# Fitting an antibody to an acidic face of a bacterial universal stress protein

A carboxylate is costly to bury unless something replaces the water around it. This site on a bacterial universal stress protein posed that problem repeatedly: a glutamate-rich helix, which also bears an arginine, lies beside an acidic strand and proline-containing loops. The binder, an antibody Fv, had to suit both charged and nonpolar surfaces.

Target sequence: MVKYTHILVASDFTDNSGMVIKKAEELAKQMGSHLSLLHVVEPLPGYGYAFVGSAEIELQLVEEAKRQLAKLGKQLNVKDNDQYVEVGPTKIEITRVAEEIGADLIIVGSHGRHGLSNLLGSTANAVIHNADCDVLTVRLKDKI

Starting antibody: VH: QVQLQQPGAELVKPGASVKLSCKASGYTKTGNIMHWVKQRPGHGLEWIGEINLRKDKANYNEKIQKKATLTADKSSSTAFMQLSSLTSEDSAVYYCARRLSGPGLSVWGAGTTVTVSS VL: DILLTQSPAILSVSPGERVSFSCRASQSVDMLLHWYQQRTNGSPRLLIKYYFILLSGIPSRFSGSGSGTDFTLSINSVESEDIANYYCQQDYKYPLTFGSGTKLEIK

Predicted structure:
């Protein structure tokens, strides 16, 4: 029986991302898999906005994302070398990172911050169609 | 810090083959894909192909039909490109390149100048 | 193959002038367009990724803009060290392609 050896989980740091991360941790423990964490900082060329001083703002966003991912990594016992912060379109960066690090399973939420929807979110949909490995979408629920 | 080391020059005869090397030094979390780019004198840049150093899987530019063969040695972090049946049109600088974070080729070798002459 | 058309082939400007480089794709490349500088006898150097994101260490006088098919690289005050060829490149679809380049000269 083939087991997943390297799981990549993407986090957007929302309240719902805790459910996605918890599922990834449980699966990694059950299978003895290596676990990597990814957060993608999306550039916003804007709705009539550009990032004001955009290189500096991007740098600040990247550093904050690294800090948040480090906290999450400590909780999950995921080392710094297995934590990734990338800049670009989320739907592209998830599959690109998975390919480059050799992940054989990608874990994402079924939809983002859009709330109620039976539709698969644009990120999850793109990852499913473009990934060279298996993709698990974690169904997001309201939770107390 | 990641660096790519390439030999400086190769002089070869028409019809021969040459094997160009590109050795990566330094570690990166991502960027396990080595790209190869050709530049003829007075011309622009032409993508030859790429190879995933960990999966040993290559993708090629179909316009460079079967001229190049990409291979990799995982243990030495070295990529190779063999060019076969060389003609004067193969005289060029051949770069290897890779990315560090995100897209775009942010790390380039110094290039190997291949001269095909009788 | 996605064709990237750069114009003009040569830009000749005085120091301190603003200059713009054009790159047009034969079809949409989404955000997946990047800009490189290549000085004489040098390797290409990535300046801008995702058409507008400046790489660390690149002077702030460089900027990028555009969308989909039409992209622009700008230098708001040209300096002598900016003499080089400039190439756009897409990685939206295989094969990866580069534009034909624009040479920047200083009068």
């Amino acid at each position: 029986m083939v087991k997943y050896t390297h799981i990549l989980v993407a986090s957007d740091f929302t309240d719902n991302s805790g459910m996605v991360i918890k599922k990834a941790e449980e699966l990694a423990k059950q299978m003895g898999s290596h676990l990597s964490l990814l957060h993608v900082v999306e550039p916003l060329p804007g709705y009539g906005y550009a990032f004001v001083g955009s290189a500096e703002i991007e740098l600040q966003l990247v550093e904050e994302a690294k800090r948040q991912l480090a906290k999450l990594g400590k909780q999950l016992n995921v080392k710094d070398n297995d934590q990734y912060v990338e800049v670009g379109p989320t739907k592209i960066e998830i599959t690109r990172v998975a390919e480059e690090i050799g992940a054989d399973l990608i874990i994402v939420g079924s939809h983002g911050r859009h709330g109620l929807s039976n539709l698969l979110g644009s990120t999850a949909n793109a990852v499913i169609h473009n990934a060279d490995c298996d993709v698990l979408t974690v169904r997001l629920k309201d939770k107390i | 810090q990641v660096q790519l080391q390439q030999p400086g020059a190769e002089l070869v005869k028409p019809g021969a083959s040459v094997k160009l090397s590109c050795k990566a030094s330094g570690y990166t979390k991502t960027g396990n894909i080595m790209h190869w780019v050709k530049q003829r004198p007075g011309h622009g840049l032409e993508w030859i192909g790429e190879i995933n150093l960990r999966k040993d899987k290559a993708n090629y530019n179909e316009k460079i039909q079967k001229k190049a063969t990409l291979t990799a040695d995982k243990s030495s972090s070295t990529a190779f490109m063999q060019l076969s049946s060389l003609t004067s049109e193969d005289s060029a600088v051949y770069y290897c390149a890779r990315r560090l974070s995100g897209p775009g080729l942010s790390v380039w070798g110094a290039g190997t100048t291949v001269t095909v002459s009788s | 193959d996605i064709l990237l058309t750069q114009s003009p082939a040569i830009l000749s400007v005085s120091p301190g002038e603003r200059v713009s480089f054009s790159c047009r794709a034969s079809q949409s490349v989404d955000m997946l367009l990047h800009w490189y500088q290549q000085r004489t006898n040098g390797s290409p150097r990535l300046l801008i990724k995702y058409y507008f994101i400046l790489l660390s260490g690149i002077p702030s006088r460089f900027s990028g803009s555009g969308s989909g098919t039409d992209f622009t690289l700008s230098i708001n005050s040209v300096e002598s060290e900016d003499i080089a060829n400039y190439y756009c490149q897409q990685d939206y679809k295989y094969p990866l392609t580069f534009g034909s380049g624009t040479k920047l000269e200083i009068k």

Numbering runs sequentially along each chain. Structures and outcomes were computed rather than measured, with each mutation judged by how its modelled interface scored. Each round was compared with the baseline, the best design up to then.

## Round 1: heavy-chain I33E/G102H

Ile33 in CDR-H1 grazed target Glu99 and Glu100, while the backbone of Gly102 in CDR-H3 hydrogen-bonded to target Glu86. Predicted affinity held level. Glu33 sat near the like-charged Glu100, and His102 lost the backbone bond. The pose shifted, and new hydrogen bonds from heavy-chain Thr30 and Lys55 may have compensated.

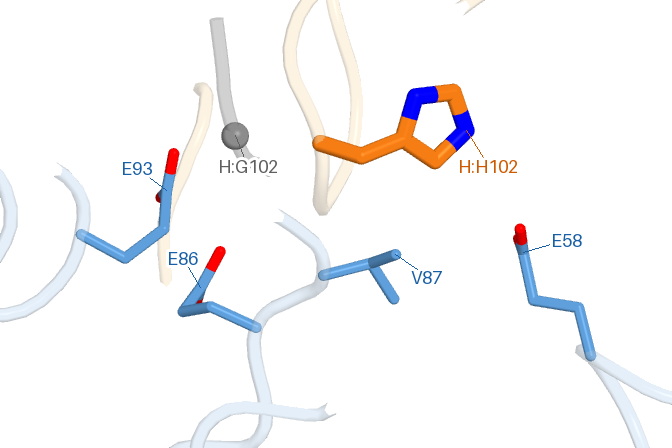
Heavy-chain G102H near target Glu58, Glu86 and Val87, with the old side chain gray, the new one orange and target residues blue. Each close-up shows one of several predicted models, with close polar atoms joined by dashes; a bond that most other predictions lack is treated as absent in the text.

## Round 2: light-chain F52V/D91A

Phe52 in CDR-L2 lay against target Pro43 and Pro45, and Asp91 in CDR-L3 brushed target Arg96. The score hardly moved. Val52 only skimmed target Tyr49 and Ala91 made no lasting contact, suggesting that the proline packing was dispensable in this setting.

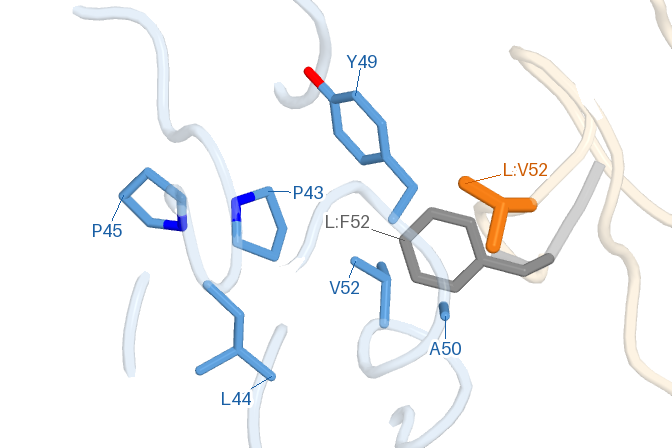
Light-chain F52V beside target Pro43, Pro45 and Tyr49.

## Round 3: light-chain M31P/L32M

In CDR-L1, Met31 rested on target Pro89 and Leu32 on target Ile92. Computed binding was essentially unchanged. Both replacements packed against Ile92, so this patch seemed to accept different nonpolar shapes.

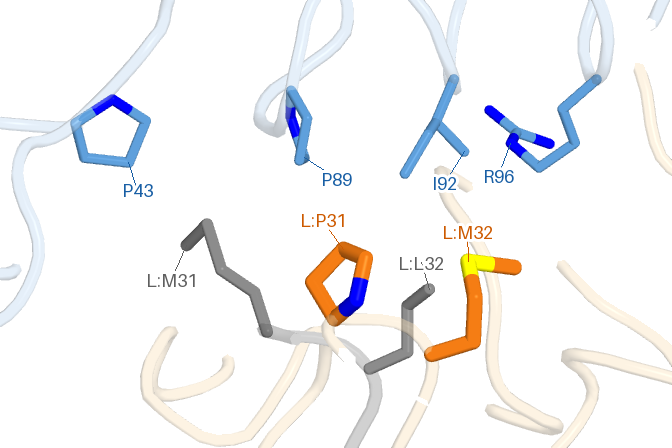
Light-chain M31P/L32M near target Pro89 and Ile92.

## Round 4: heavy-chain N32Y/R99K

Asn32 hydrogen-bonded to the backbone of target Glu100. Arg99 in CDR-H3 formed a salt bridge with that glutamate but also pressed against the like-charged target Arg96. By the score, the variant tied. Tyr32 lay against target Glu100 and Ile101, while Lys99 scarcely reached Glu100. Added packing and reduced repulsion perhaps offset the lost polar bonds.

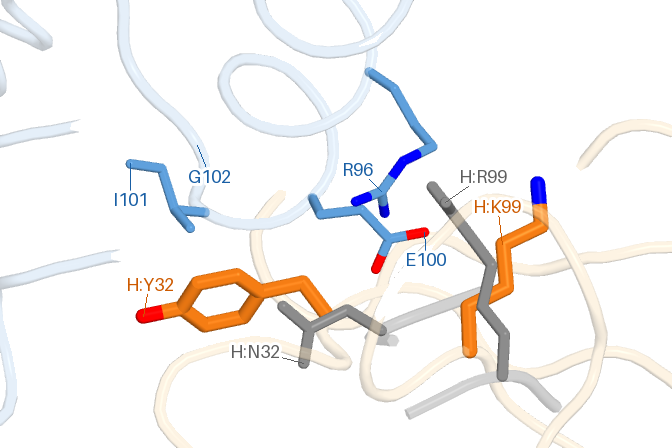
Heavy-chain N32Y/R99K with target Arg96, Glu100 and Ile101.

## Round 5: heavy-chain N52D and light-chain L96W

Asn52 in CDR-H2 hydrogen-bonded to target Glu99, whereas Leu96 in CDR-L3 had no stable contact. Predicted affinity stayed about the same. Neither new residue engaged the target, so the asparagine's bond apparently counted for little here.

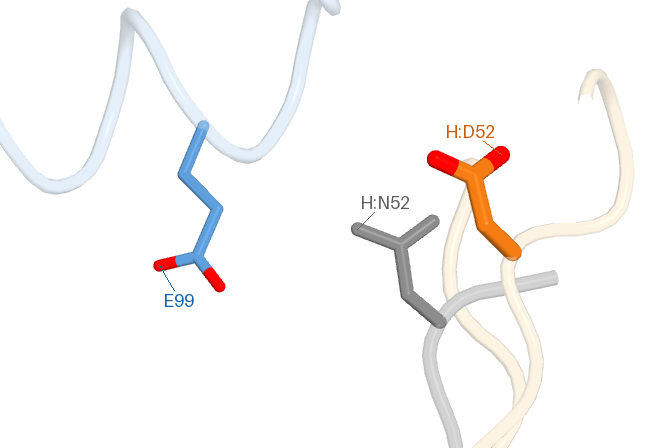
Heavy-chain N52D near target Glu99.

## Round 6: heavy-chain Y27F/I33H

Tyr27 in CDR-H1 made no lasting contact, and Ile33 lightly touched target Glu99 and Glu100. Computed binding went up, and this became the baseline. His33 hydrogen-bonded to both glutamates, while Phe27 stayed clear. A donor facing carboxylates is the likely explanation, although the mutations were not tested separately.

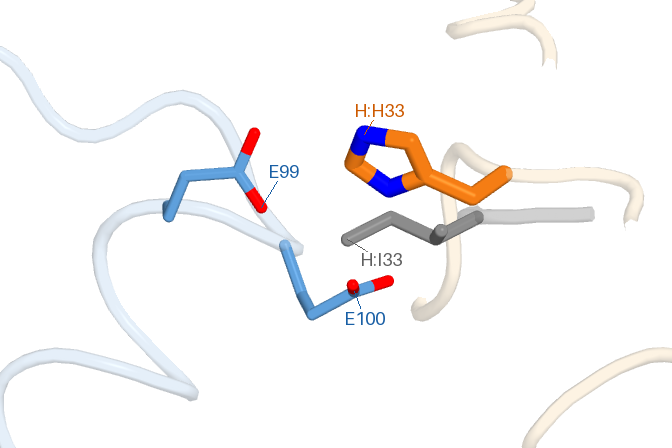
Heavy-chain I33H facing target Glu99 and Glu100.

## Round 7: light-chain L32R/Y50G

Leu32 now only brushed target Ile92. Tyr50 in CDR-L2 covered target Gly88, Pro89, Ile92 and Glu93, hydrogen-bonding to the last. Predicted affinity decreased sharply. No reliable pose emerged, so new contacts could not be read. Removing the ring, putting a charge beside a nonpolar patch, or both could have been responsible.

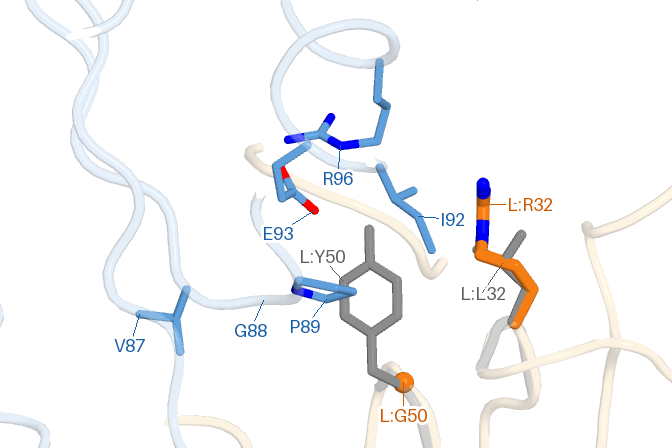
Light-chain L32R/Y50G, laid onto the earlier design's pose, with target Pro89, Ile92 and Glu93.

## Round 8: heavy-chain L100V/P103E

In CDR-H3, Leu100 had no steady partner and Pro103 leaned on target Arg96. The variant was superior by the score and was carried forward. Val100 remained out of contact, and Glu103 packed against Arg96 without forming a salt bridge. CDR-H1 gained contacts with target Asp80 and Glu100, so the benefit may have been indirect.

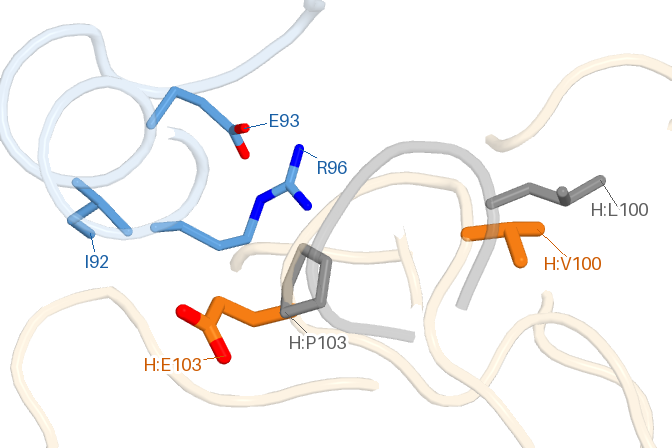
Heavy-chain L100V/P103E near target Ile92, Glu93 and Arg96.

## Round 9: heavy-chain K29T and light-chain F52V

Lys29 in CDR-H1 hydrogen-bonded to the backbone of target Asp80 and Gln83 and lay along Asn81 and Tyr84. Phe52 covered target Pro43, Leu44 and Pro45. Computed binding went down. The pose shifted, with Thr29 retaining only Tyr84 and Val52 grazing Pro43. Since F52V had been tolerated in round 2, losing the lysine's reach was the likelier cause, though the baseline had since changed.

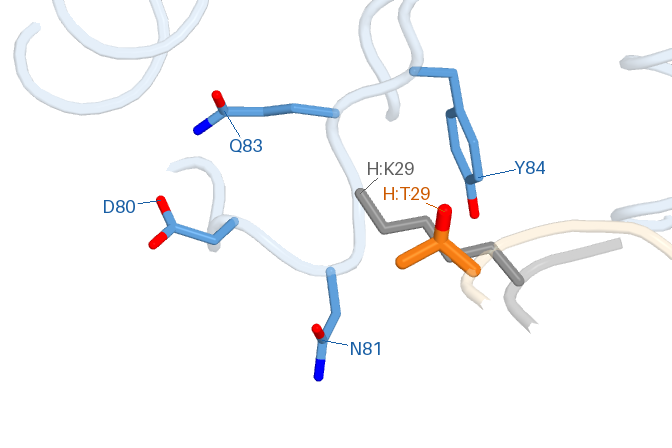
Heavy-chain K29T with target Asp80, Asn81, Gln83 and Tyr84.

## Round 10: light-chain Y50W/F52W

Tyr50 held the target's Gly88, Pro89, Ile92 and Glu93, and Phe52 its Pro43 to Pro45 loop. This pair proved far inferior by the score. In a shifted pose, Trp50 gave up Ile92 and Glu93 and reached target Pro43 and Val87. Trp52 added a bond to the Pro43 backbone and spread onto target Val52 and Gly53. The larger rings probably displaced the antibody, as heavy-chain Thr30 and Glu103 lost their packing.

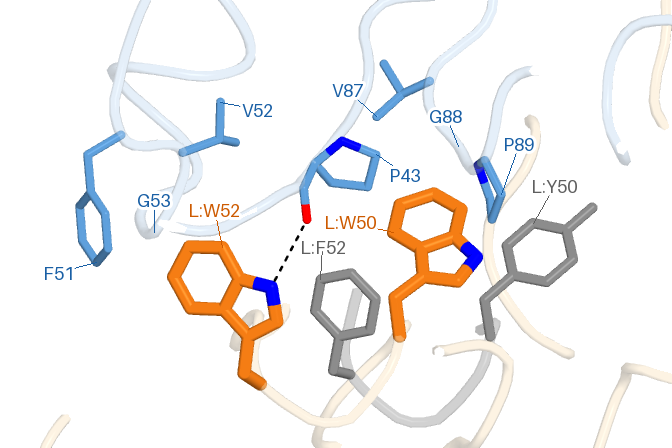
Light-chain Y50W/F52W among target Pro43, Val52, Val87 and Pro89.

## Round 11: light-chain F52W/L54T

Phe52 sat on the same proline loop, while Leu54 skimmed target Tyr49 and Glu58. A steep decrease in predicted affinity followed. Trp52 again extended to target Val52 and Gly53, Thr54 grazed target Ala55, and the same heavy-chain packing disappeared. Two large losses sharing Trp52 implicated its bulk, although it was never tried alone.

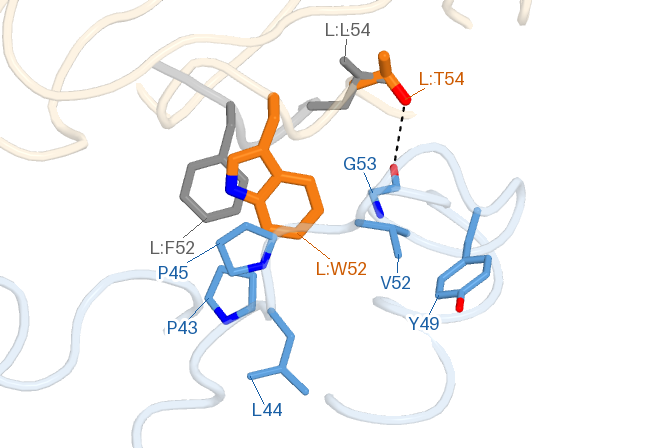
Light-chain F52W/L54T near target Pro43, Pro45, Tyr49 and Val52.

## Round 12: heavy-chain E103L and light-chain D91N

Glu103 rested against target Arg96, and Asp91 had no stable contact. Predicted affinity increased, making this the baseline. Leu103 kept the Arg96 packing, Asn91 stayed unengaged, and heavy-chain His33 and Asn52 regained hydrogen bonds to target Glu99. Shedding two negative charges near an acidic surface may have helped. Position 103 evidently needed no acid to sit against the arginine.

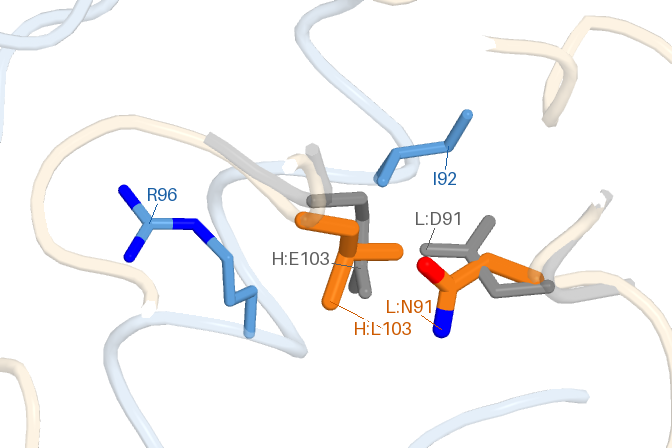
Heavy-chain E103L and light-chain D91N near target Ile92 and Arg96.

## Round 13: heavy-chain T30S/N52H

Thr30 touched target Tyr84 and Glu100, and Asn52 bonded to target Glu99. The result was inferior by the score. Ser30 kept only Tyr84, His52 switched to the Glu100 backbone, and heavy-chain His33 and Arg54 lost contacts with Glu99. Either the missing methyl group or the bulkier histidine could have loosened this cluster.

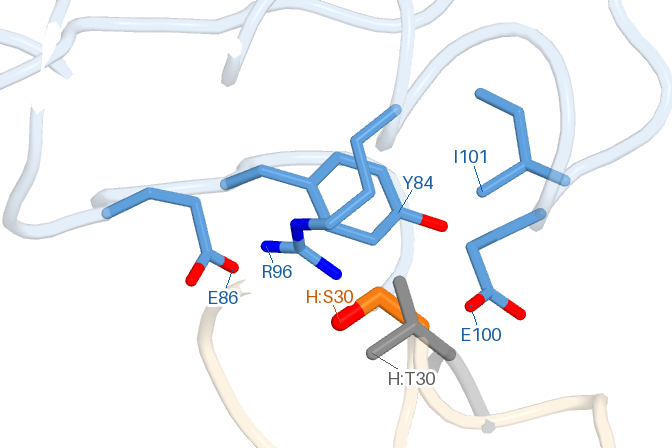
Heavy-chain T30S near target Tyr84 and Glu100.

## Round 14: heavy-chain R54A/R99Y

Arg54 in CDR-H2 bonded to the backbone of target Glu99, and Arg99 formed salt bridges with target Glu99 and Glu100. Computed binding dropped a long way. Ala54 lost contact and Tyr99 merely packed against target Arg96. Removing two cations probably left the glutamates poorly compensated, unlike round 4, where lysine preserved the charge.

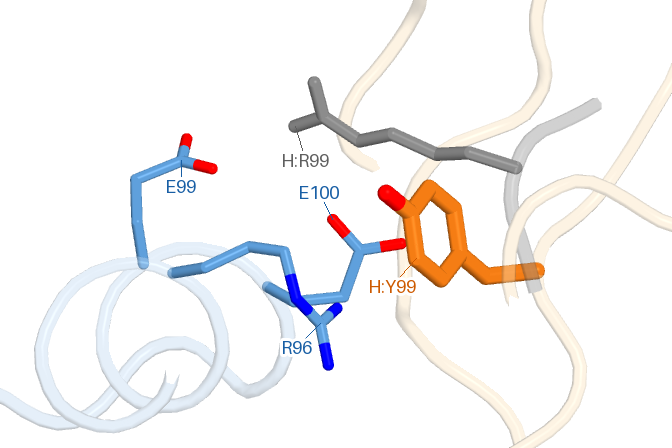
Heavy-chain R99Y with target Arg96, Glu99 and Glu100.

## Round 15: heavy-chain N32S/S101I

Asn32 hydrogen-bonded to target Glu100 through both backbone and side chain, while Ser101 lightly touched target Glu86 and Arg96. Predicted affinity decreased. Ser32 still bonded to Glu100 and Ile101 grazed Glu86, so local contacts offered little explanation. Elsewhere, heavy-chain Asn52 lost target Glu99, and light-chain Asp30 lost its salt bridge to target Lys91.

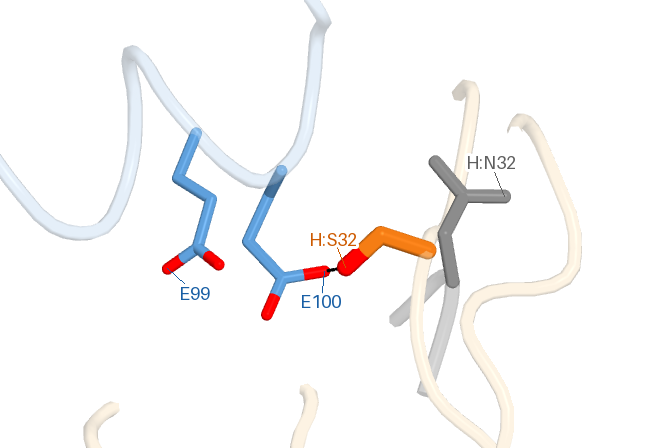
Heavy-chain N32S beside target Glu99 and Glu100.

## What this target wants from a binder

The best design came from round 12 and carried heavy-chain Y27F/I33H/L100V/P103L and light-chain D91N. It was far superior to the start by the score, with a confidently predicted interface.

Final antibody: VH: QVQLQQPGAELVKPGASVKLSCKASGFTKTGNHMHWVKQRPGHGLEWIGEINLRKDKANYNEKIQKKATLTADKSSSTAFMQLSSLTSEDSAVYYCARRVSGLGLSVWGAGTTVTVSS VL: DILLTQSPAILSVSPGERVSFSCRASQSVDMLLHWYQQRTNGSPRLLIKYYFILLSGIPSRFSGSGSGTDFTLSINSVESEDIANYYCQQNYKYPLTFGSGTKLEIK

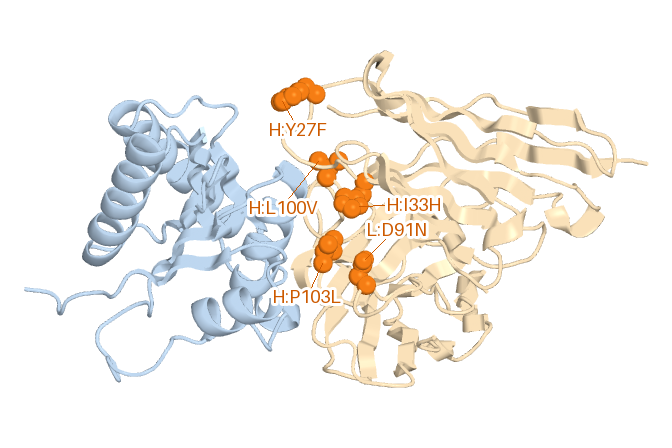
The final complex, with the target pale blue, the antibody pale orange and side chains that differ from the start as orange spheres.

The predictions favored donors and positive charge around target Glu99 and Glu100, supplied by heavy-chain Asn32, His33, Asn52, Arg54 and Arg99. Heavy-chain Lys29 provided a long reach to the backbone of target Asp80 and Gln83, Thr30 a small packing group beside target Tyr84, and Leu103 an uncharged surface against target Arg96.

On the light chain, they favored Tyr50, with its ring over target Pro89 and Ile92 and its hydrogen bond to Glu93. Nonpolar residues suited positions 31 and 32, and phenylalanine at 52 fitted the target's proline loop.

Because mutations came in pairs, individual assignments remain inferences. The modelled results argued against stripping heavy-chain cations, putting tryptophan at light-chain 52, or replacing light-chain Tyr50. Larger side chains that touched more of the target were no guarantee of higher predicted affinity.